The starting design is a 121-residue nanobody (VHH) modelled against a DUF2384 domain-containing protein from the Terrabacteria group, where it sits across several helices and their adjoining loops. All structures and effects described here come from computational prediction, and real binding may differ.

Target sequence: MADTSILNCGPLVEGLERDLGISIDTIALALAVDRRTVERWRSNQSVPQGKTRERLGELMALRDQLLRTVGPPEQVQEWLRASSRYLGGFTPEEALKAGRIDRVRADLEGLAGGVFL

Starting binder sequence: QVQLQESGGGLVQAGGSLRLSCTTSGFTFTTLLDSWFRQAPGEEREFVGAIASASGLTDYADSVKGRFTISRDNAKNTFYLQMNSLKTEDTAVYYCARFVEDSGGRFYAVWGQGTQVTVSS

Predicted complex (target, then binder):
Amino acid sequence: MADTSILNCGPLVEGLERDLGISIDTIALALAVDRRTVERWRSNQSVPQGKTRERLGELMALRDQLLRTVGPPEQVQEWLRASSRYLGGFTPEEALKAGRIDRVRADLEGLAGGVFL
Amino acid sequence: QVQLQESGGGLVQAGGSLRLSCTTSGFTFTTLLDSWFRQAPGEEREFVGAIASASGLTDYADSVKGRFTISRDNAKNTFYLQMNSLKTEDTAVYYCARFVEDSGGRFYAVWGQGTQVTVSS
């Protein structure tokens, strides 16, 4: 039978789409890979390797943090689409499209940490 | 300071094509994302598409996929929106925007002034 770890990659991509409300194209941009590569992951035809696997892990960690900090998917999606002063008026989703998962995470952590200033 | 100027807007018949240009000028820091947005009267600004500076990969709103294409010419400091198979629903003011990171690591958006695209039936 096929390796069950391959199935985990497909549900991971679908989970990002569902919870963050972002497209395959946005995932591809955030991970700096071709759209077809993400499609192959979603259909369990391939798995990410090396640096790309690490970046997918970063995006999934961001999703988990958003669900804990912001709330359910609908609120997470609203947050991702709202203009951010930390991001100079662009949205966190647009920063993801720029490949800047790190800056979206920093924006989120600044919001959470601002209470302690 | 980076400045953006749109051009190429105008009146076009449904089914036609139009190419918008966004010319950048001034000193630029690191460009992260070049984007197009549009706004019809009484509506909120809508994402149209973007091209990532580092990867060159693109993304588009579902309503324009397959009809619109973003491209870049770095030698001319210009990026483009090629709009094909235009529909009356595409009538809007189109804005280009650039997402940048300055030398201090601060992010900001630079917006153009907008160019009118009118698609007649």

Numbering runs sequentially along each chain and follows no antibody scheme. The binder's CDR3 covers the target loop bearing Leu87 and Phe90 and reaches target Arg100 and Arg103. Binder Leu33 in CDR1 and Phe47 in the framework rest against the helical target residue Lys97, while CDR2 lies along the target from Asp25 to Val33. Each round mutates the best design so far, called the parent, and is compared with it.

Round 1 makes Phe107→Leu in CDR3. The phenylalanine lies against target Leu87, Arg100 and Arg103, and its backbone hydrogen-bonds to that of target Gly88. The predicted verdict on this mutation is reduced binding, and the parent stays. The variant has no reliable placement on the target, so one can only suppose that the ring's broad surface helps seat this particular parent.

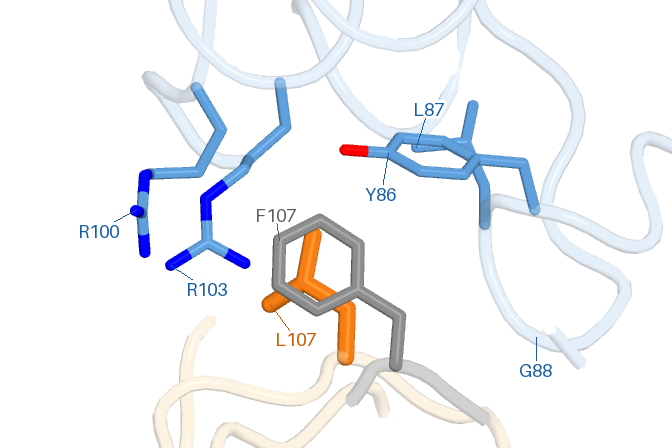
Binder Phe107→Leu, with the old side chain in gray, the new one in orange, and target residues including Leu87, Gly88, Arg100 and Arg103 in blue. Dashes in these pictures mark polar contacts in a single prediction; the discussion ignores those that don't recur across predictions.

Round 2 tries Phe107→Trp, enlarging the ring that meets target Leu87, Arg100 and Arg103. In the model, this probably impairs binding, and it is dropped. Again the complex is too uncertain to read, although the result suggests that extra aromatic surface is not enough here.

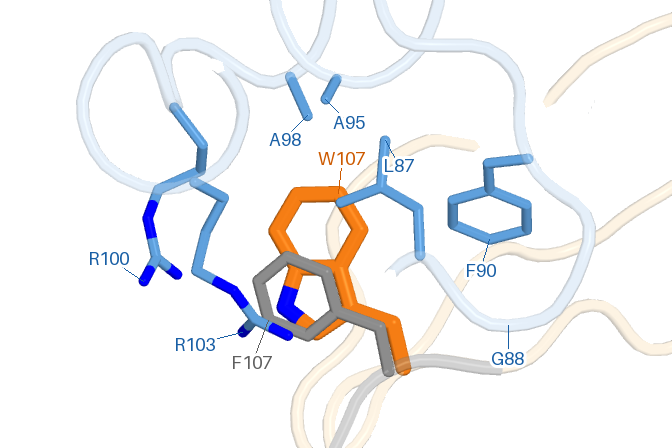
Binder Phe107→Trp, with target Leu87, Phe90, Arg100 and Arg103.

Round 3 makes Ala52→Asn in CDR2, where the alanine only grazes target Leu29 and Lys97. Once this mutation is made, the binder is expected to grip the target more tightly than the parent does. Asn52 hydrogen-bonds to the backbone of target Lys97 and Ala98. Backbone carbonyls at the end of a helix often lack partners, and an amide can plausibly satisfy them where a methyl group cannot. Asn52 is carried forward.

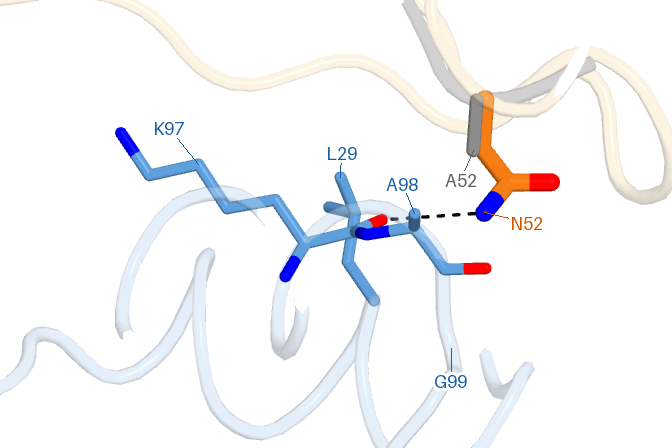
Binder Ala52→Asn, with target Leu29, Lys97, Ala98 and Gly99.

Round 4 makes Ala109→Thr in CDR3, at a residue resting on target Phe90. The computed verdict is greatly reduced binding, so alanine stays. Threonine still meets Phe90, but binder Phe99 loses contact with target Leu87, and binder Phe107 with target Arg100. The larger, branched side chain may act as a wedge that shifts its CDR3 neighbours.

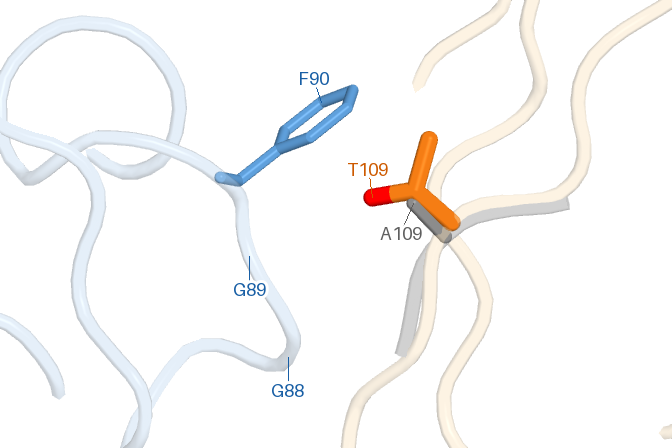
Binder Ala109→Thr, with target Gly88, Gly89 and Phe90.

Round 5 combines Leu32→Ile in CDR1 with Phe99→Tyr in CDR3. Leu32 just brushes target Ala98 and Arg100, whereas Phe99 nestles against target Leu87, Phe90, Ala95 and Ala98. By prediction, the pair probably impairs binding severely, and neither mutation is kept. No dependable arrangement of the complex emerges, and this round alone cannot divide the blame.

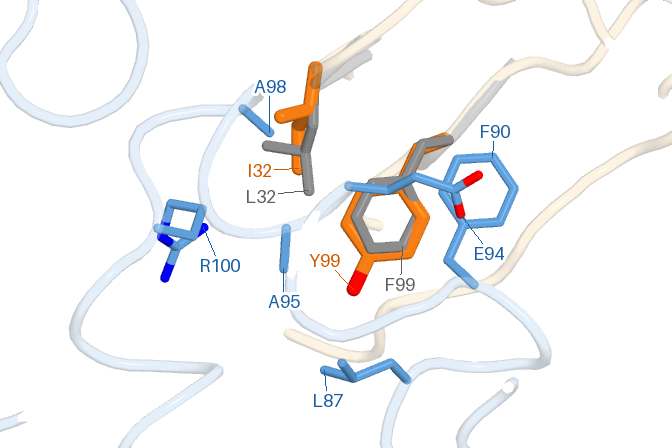
Binder Leu32→Ile and Phe99→Tyr, with target Leu87, Phe90, Ala95, Ala98 and Arg100.

Round 6 pairs Leu33→Lys in CDR1 with Glu101→Asn in CDR3. Leu33 contacts target Glu94, Lys97 and Ala98, and Glu101 forms salt bridges with target Arg100 and Arg103. With both mutations made, the binder is predicted to hold the target far more loosely than the parent does, and both are discarded. Its position is uncertain. Adding a positive charge near target Lys97 and removing the arginines' acidic partner could each be costly.

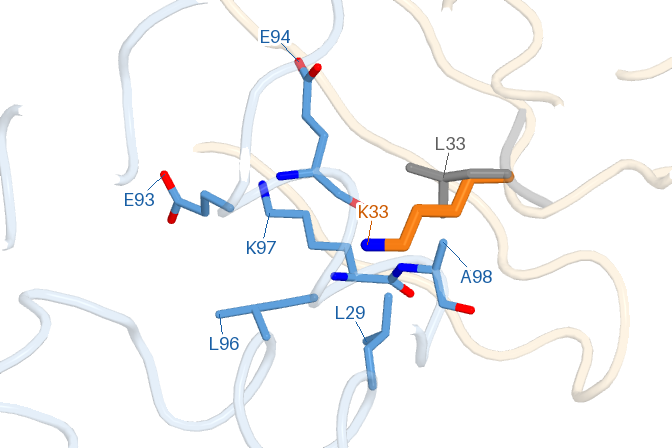
Binder Leu33→Lys, overlaid on the parent's pose, with target Glu94, Lys97 and Ala98.

Round 7 returns to Phe107→Leu, now with Asn52 present. In this parent the phenylalanine touches target Leu87, Arg100 and Arg103 but lacks the backbone hydrogen bond to target Gly88. The modelled verdict is improved binding, and Leu107 joins the parent. Leucine keeps the contacts with Leu87 and Arg103 and gives up Arg100, which does not itself explain the gain. Since only Asn52 distinguishes this round from round 1, its anchoring may seat the binder in a way that suits the smaller side chain.

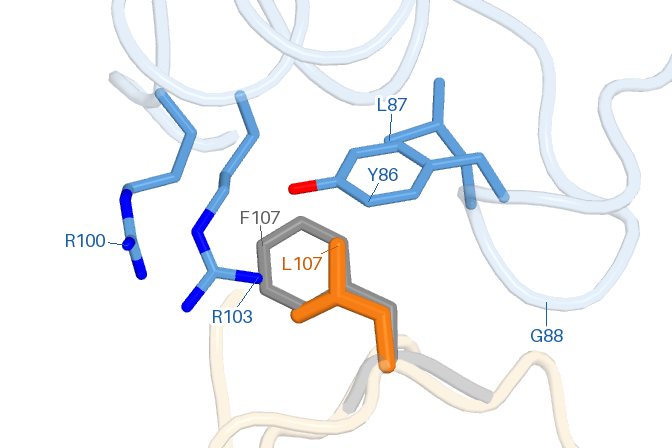
Binder Phe107→Leu, with target Tyr86, Leu87, Arg100 and Arg103.

Round 8 makes Asp59→His in CDR2. The aspartate touches target Leu29 and forms a salt bridge with target Lys97, but also presses against the like-charged target Asp25. The computation indicates that histidine probably weakens binding a great deal, so it is rejected. Its contacts cannot be assigned, but the lost salt bridge and the bulky ring are both possible causes.

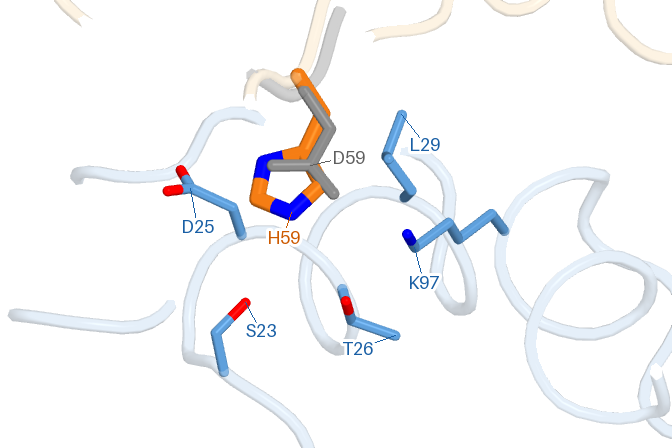
Binder Asp59→His, with target Asp25, Thr26, Leu29 and Lys97.

Round 9 tries Asp59→Arg, reversing the charge that sits between target Asp25 and Lys97. Once arginine is in place, the expected grip is much looser than the parent's, and aspartate remains. The model offers no trustworthy complex. Arginine could in principle pair with Asp25, but its length and repulsion from Lys97 may outweigh that attraction.

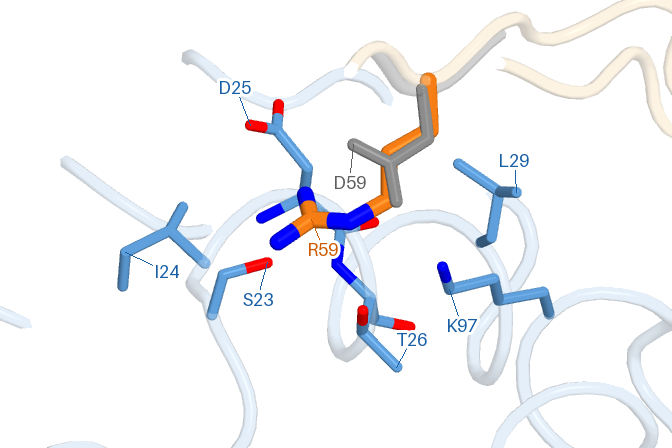
Binder Asp59→Arg, overlaid on the parent's pose, with target Asp25, Thr26, Leu29 and Lys97.

Round 10 makes Arg98→Met and Glu101→Tyr, both in CDR3. Arg98 has only glancing contact with target Phe90, while Glu101 pairs with target Arg100 and Arg103. The predicted verdict is sharply reduced binding, and the parent stands. The variant cannot be placed with confidence. As in round 6, the loss of Glu101 is a reasonable suspect, but neither round changes it alone.

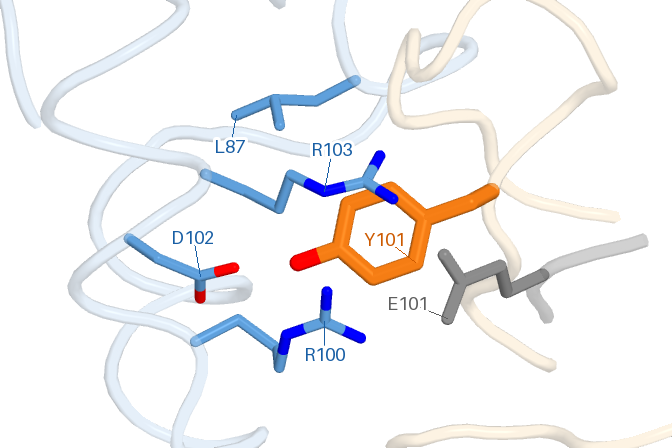
Binder Glu101→Tyr, overlaid on the parent's pose, with target Leu87, Arg100, Asp102 and Arg103.

Round 11 combines Asp59→Thr with Phe99→Tyr. Asp59 lies among target Asp25, Leu29 and Lys97, and Phe99 among target Leu87, Phe90, Ala95 and Ala98. Together the mutations probably improve binding, according to the model, and both are carried forward. Thr59 keeps the same neighbours, giving up the salt bridge to Lys97 but also the repulsion from Asp25. Tyr99 preserves the ring's packing and adds a hydrogen bond to the backbone of Leu87. Either could supply the gain. Tyrosine's acceptance here casts suspicion on Ile32 in round 5, although the backgrounds differ.

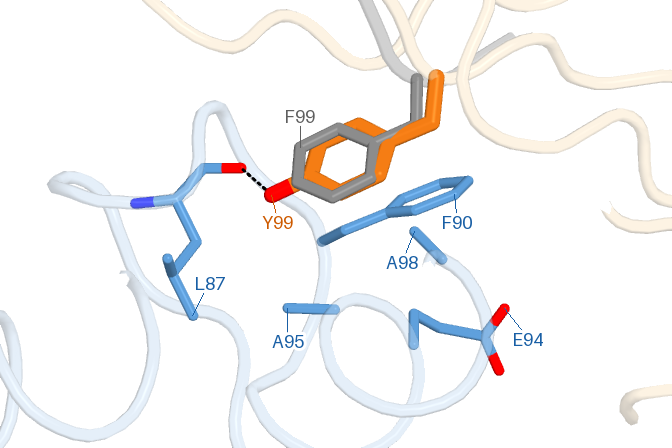
Binder Phe99→Tyr, with target Leu87, Phe90, Glu94, Ala95 and Ala98.

Round 12 makes Leu32→Val, shortening the CDR1 residue that skims target Ala98 and Arg100. After this mutation, the binder is predicted to grip far more loosely than the parent, so leucine is retained. There is no clear binding geometry, and such slight contacts do not account for the loss. Valine, like isoleucine, branches next to the backbone, and it may disturb a loop shape that leucine supports.

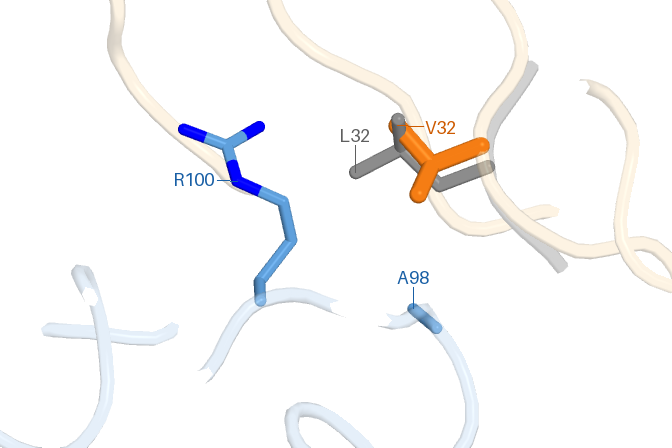
Binder Leu32→Val, with target Ala98 and Arg100.

Round 13 makes Tyr99→Ile, replacing the side chain that hydrogen-bonds to target Leu87 and lies against it and target Phe90, Ala95 and Ala98. The computed verdict is much weaker binding, and tyrosine stays. Isoleucine reaches only target Phe90 and Glu94. Elsewhere, binder Asn52 loses its hydrogen bond to target Ala98, binder Ala97 leaves target Phe90, and binder Leu57 trades target Ala32 for Asp34. New contacts from binder Phe37 to target Glu94 and binder Leu107 to target Phe90 apparently fail to compensate. The ring seems to set the seating of the whole interface.

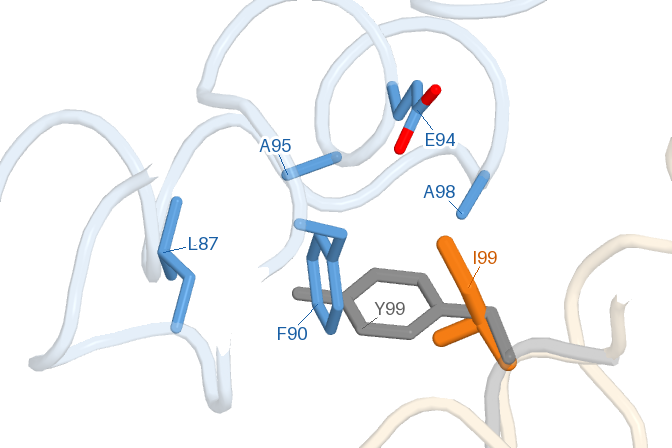
Binder Tyr99→Ile, with target Leu87, Phe90, Glu94, Ala95 and Ala98.

Round 14 makes Leu107→Phe, restoring the starting residue where leucine meets target Leu87 and Arg103. As modelled, this probably impairs binding greatly, and leucine is kept. The ring regains contact with target Arg100, but binder Tyr99 loses its hydrogen bond to the Leu87 backbone. The two aromatic side chains may compete for room around Leu87.

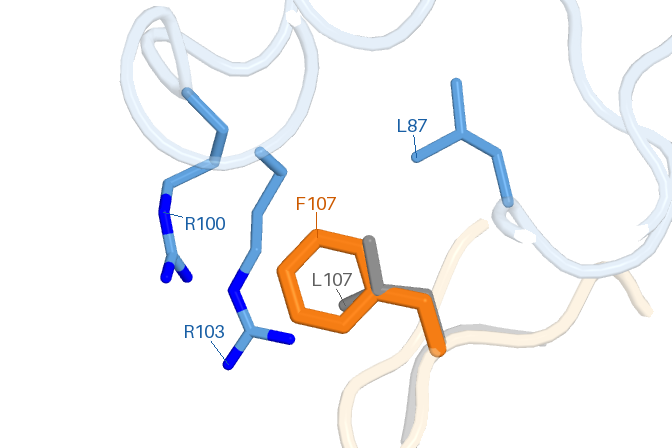
Binder Leu107→Phe, with target Leu87, Arg100 and Arg103.

Round 15 tries Leu107→Glu at the same site beside target Leu87 and Arg103. Once glutamate is introduced, the binder is expected to hold on far more weakly than the parent, which is retained. No reliable contacts can be read. Despite the nearby arginines, the position probably needs a nonpolar surface to cover Leu87.

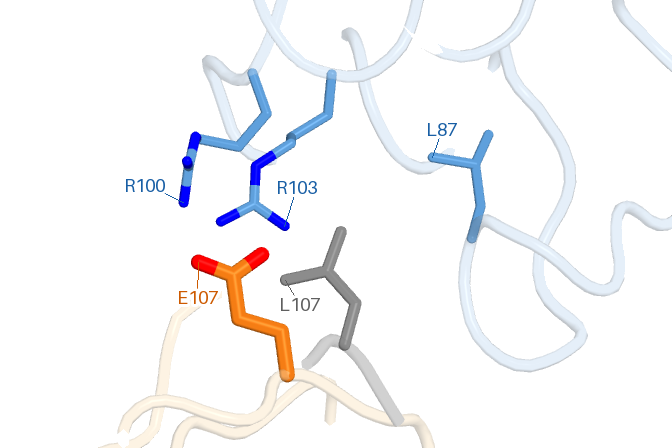
Binder Leu107→Glu, overlaid on the parent's pose, with target Leu87, Arg100 and Arg103.

Round 16 combines Gly105→Leu and Leu107→Ile in CDR3. The glycine's backbone hydrogen-bonds to target Arg103, and Leu107 touches target Leu87 and Arg103. The predicted verdict on the pair is greatly reduced binding, and neither is adopted. The binder's placement is unresolved. Losing glycine's flexibility or moving the branch point at position 107 could distort the loop, but the effects cannot be separated.

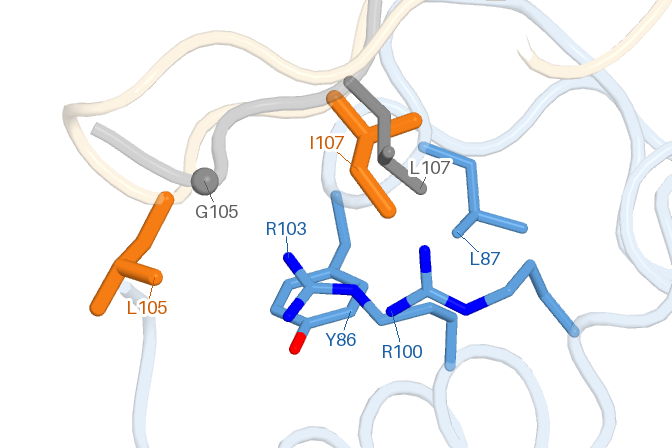
Binder Gly105→Leu and Leu107→Ile, with target Tyr86, Leu87, Arg100 and Arg103.

The best design of the series is the one from round 11, carrying Ala52→Asn, Asp59→Thr, Phe99→Tyr and Phe107→Leu. It is predicted to bind far better than the start, and its interface is modelled with confidence.

Final binder sequence: QVQLQESGGGLVQAGGSLRLSCTTSGFTFTTLLDSWFRQAPGEEREFVGAINSASGLTTYADSVKGRFTISRDNAKNTFYLQMNSLKTEDTAVYYCARYVEDSGGRLYAVWGQGTQVTVSS

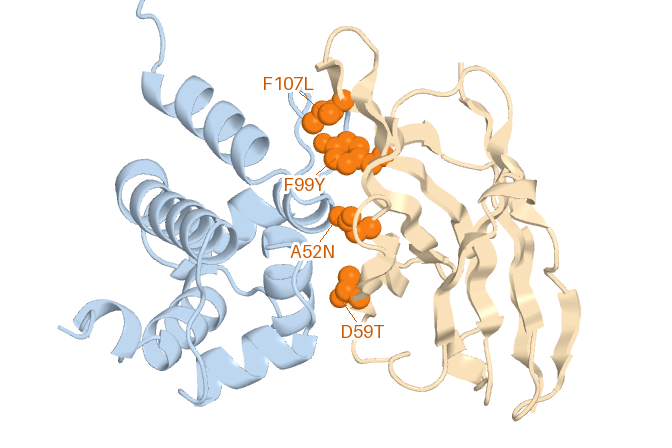
The whole final complex, with the target in pale blue, the binder in pale orange and the side chains that differ from the start as orange spheres.

Against this target, the predictions favor a binder that covers the nonpolar patch around target Leu87 and Phe90 closely without crowding it. That means an aromatic ring at binder position 99, with tyrosine able to reach the target backbone, and a small alanine at 109, accompanied by binder Ala97 and Trp111. Leucine is preferred at binder position 107 once Asn52 is present to hydrogen-bond to the backbone of target Lys97 and Ala98.

Around this centre, the favored binder keeps Leu33 against the target helix, Glu101 facing target Arg100 and Arg103, Gly105 beside target Arg103, and a compact residue such as threonine at position 59, although these preferences rest partly or wholly on paired mutations. The predictions argue against histidine or arginine at binder position 59, isoleucine at 99, threonine at 109, glutamate or a return to an aromatic ring at 107, and β-branched replacements for Leu32, however little that residue touches the target.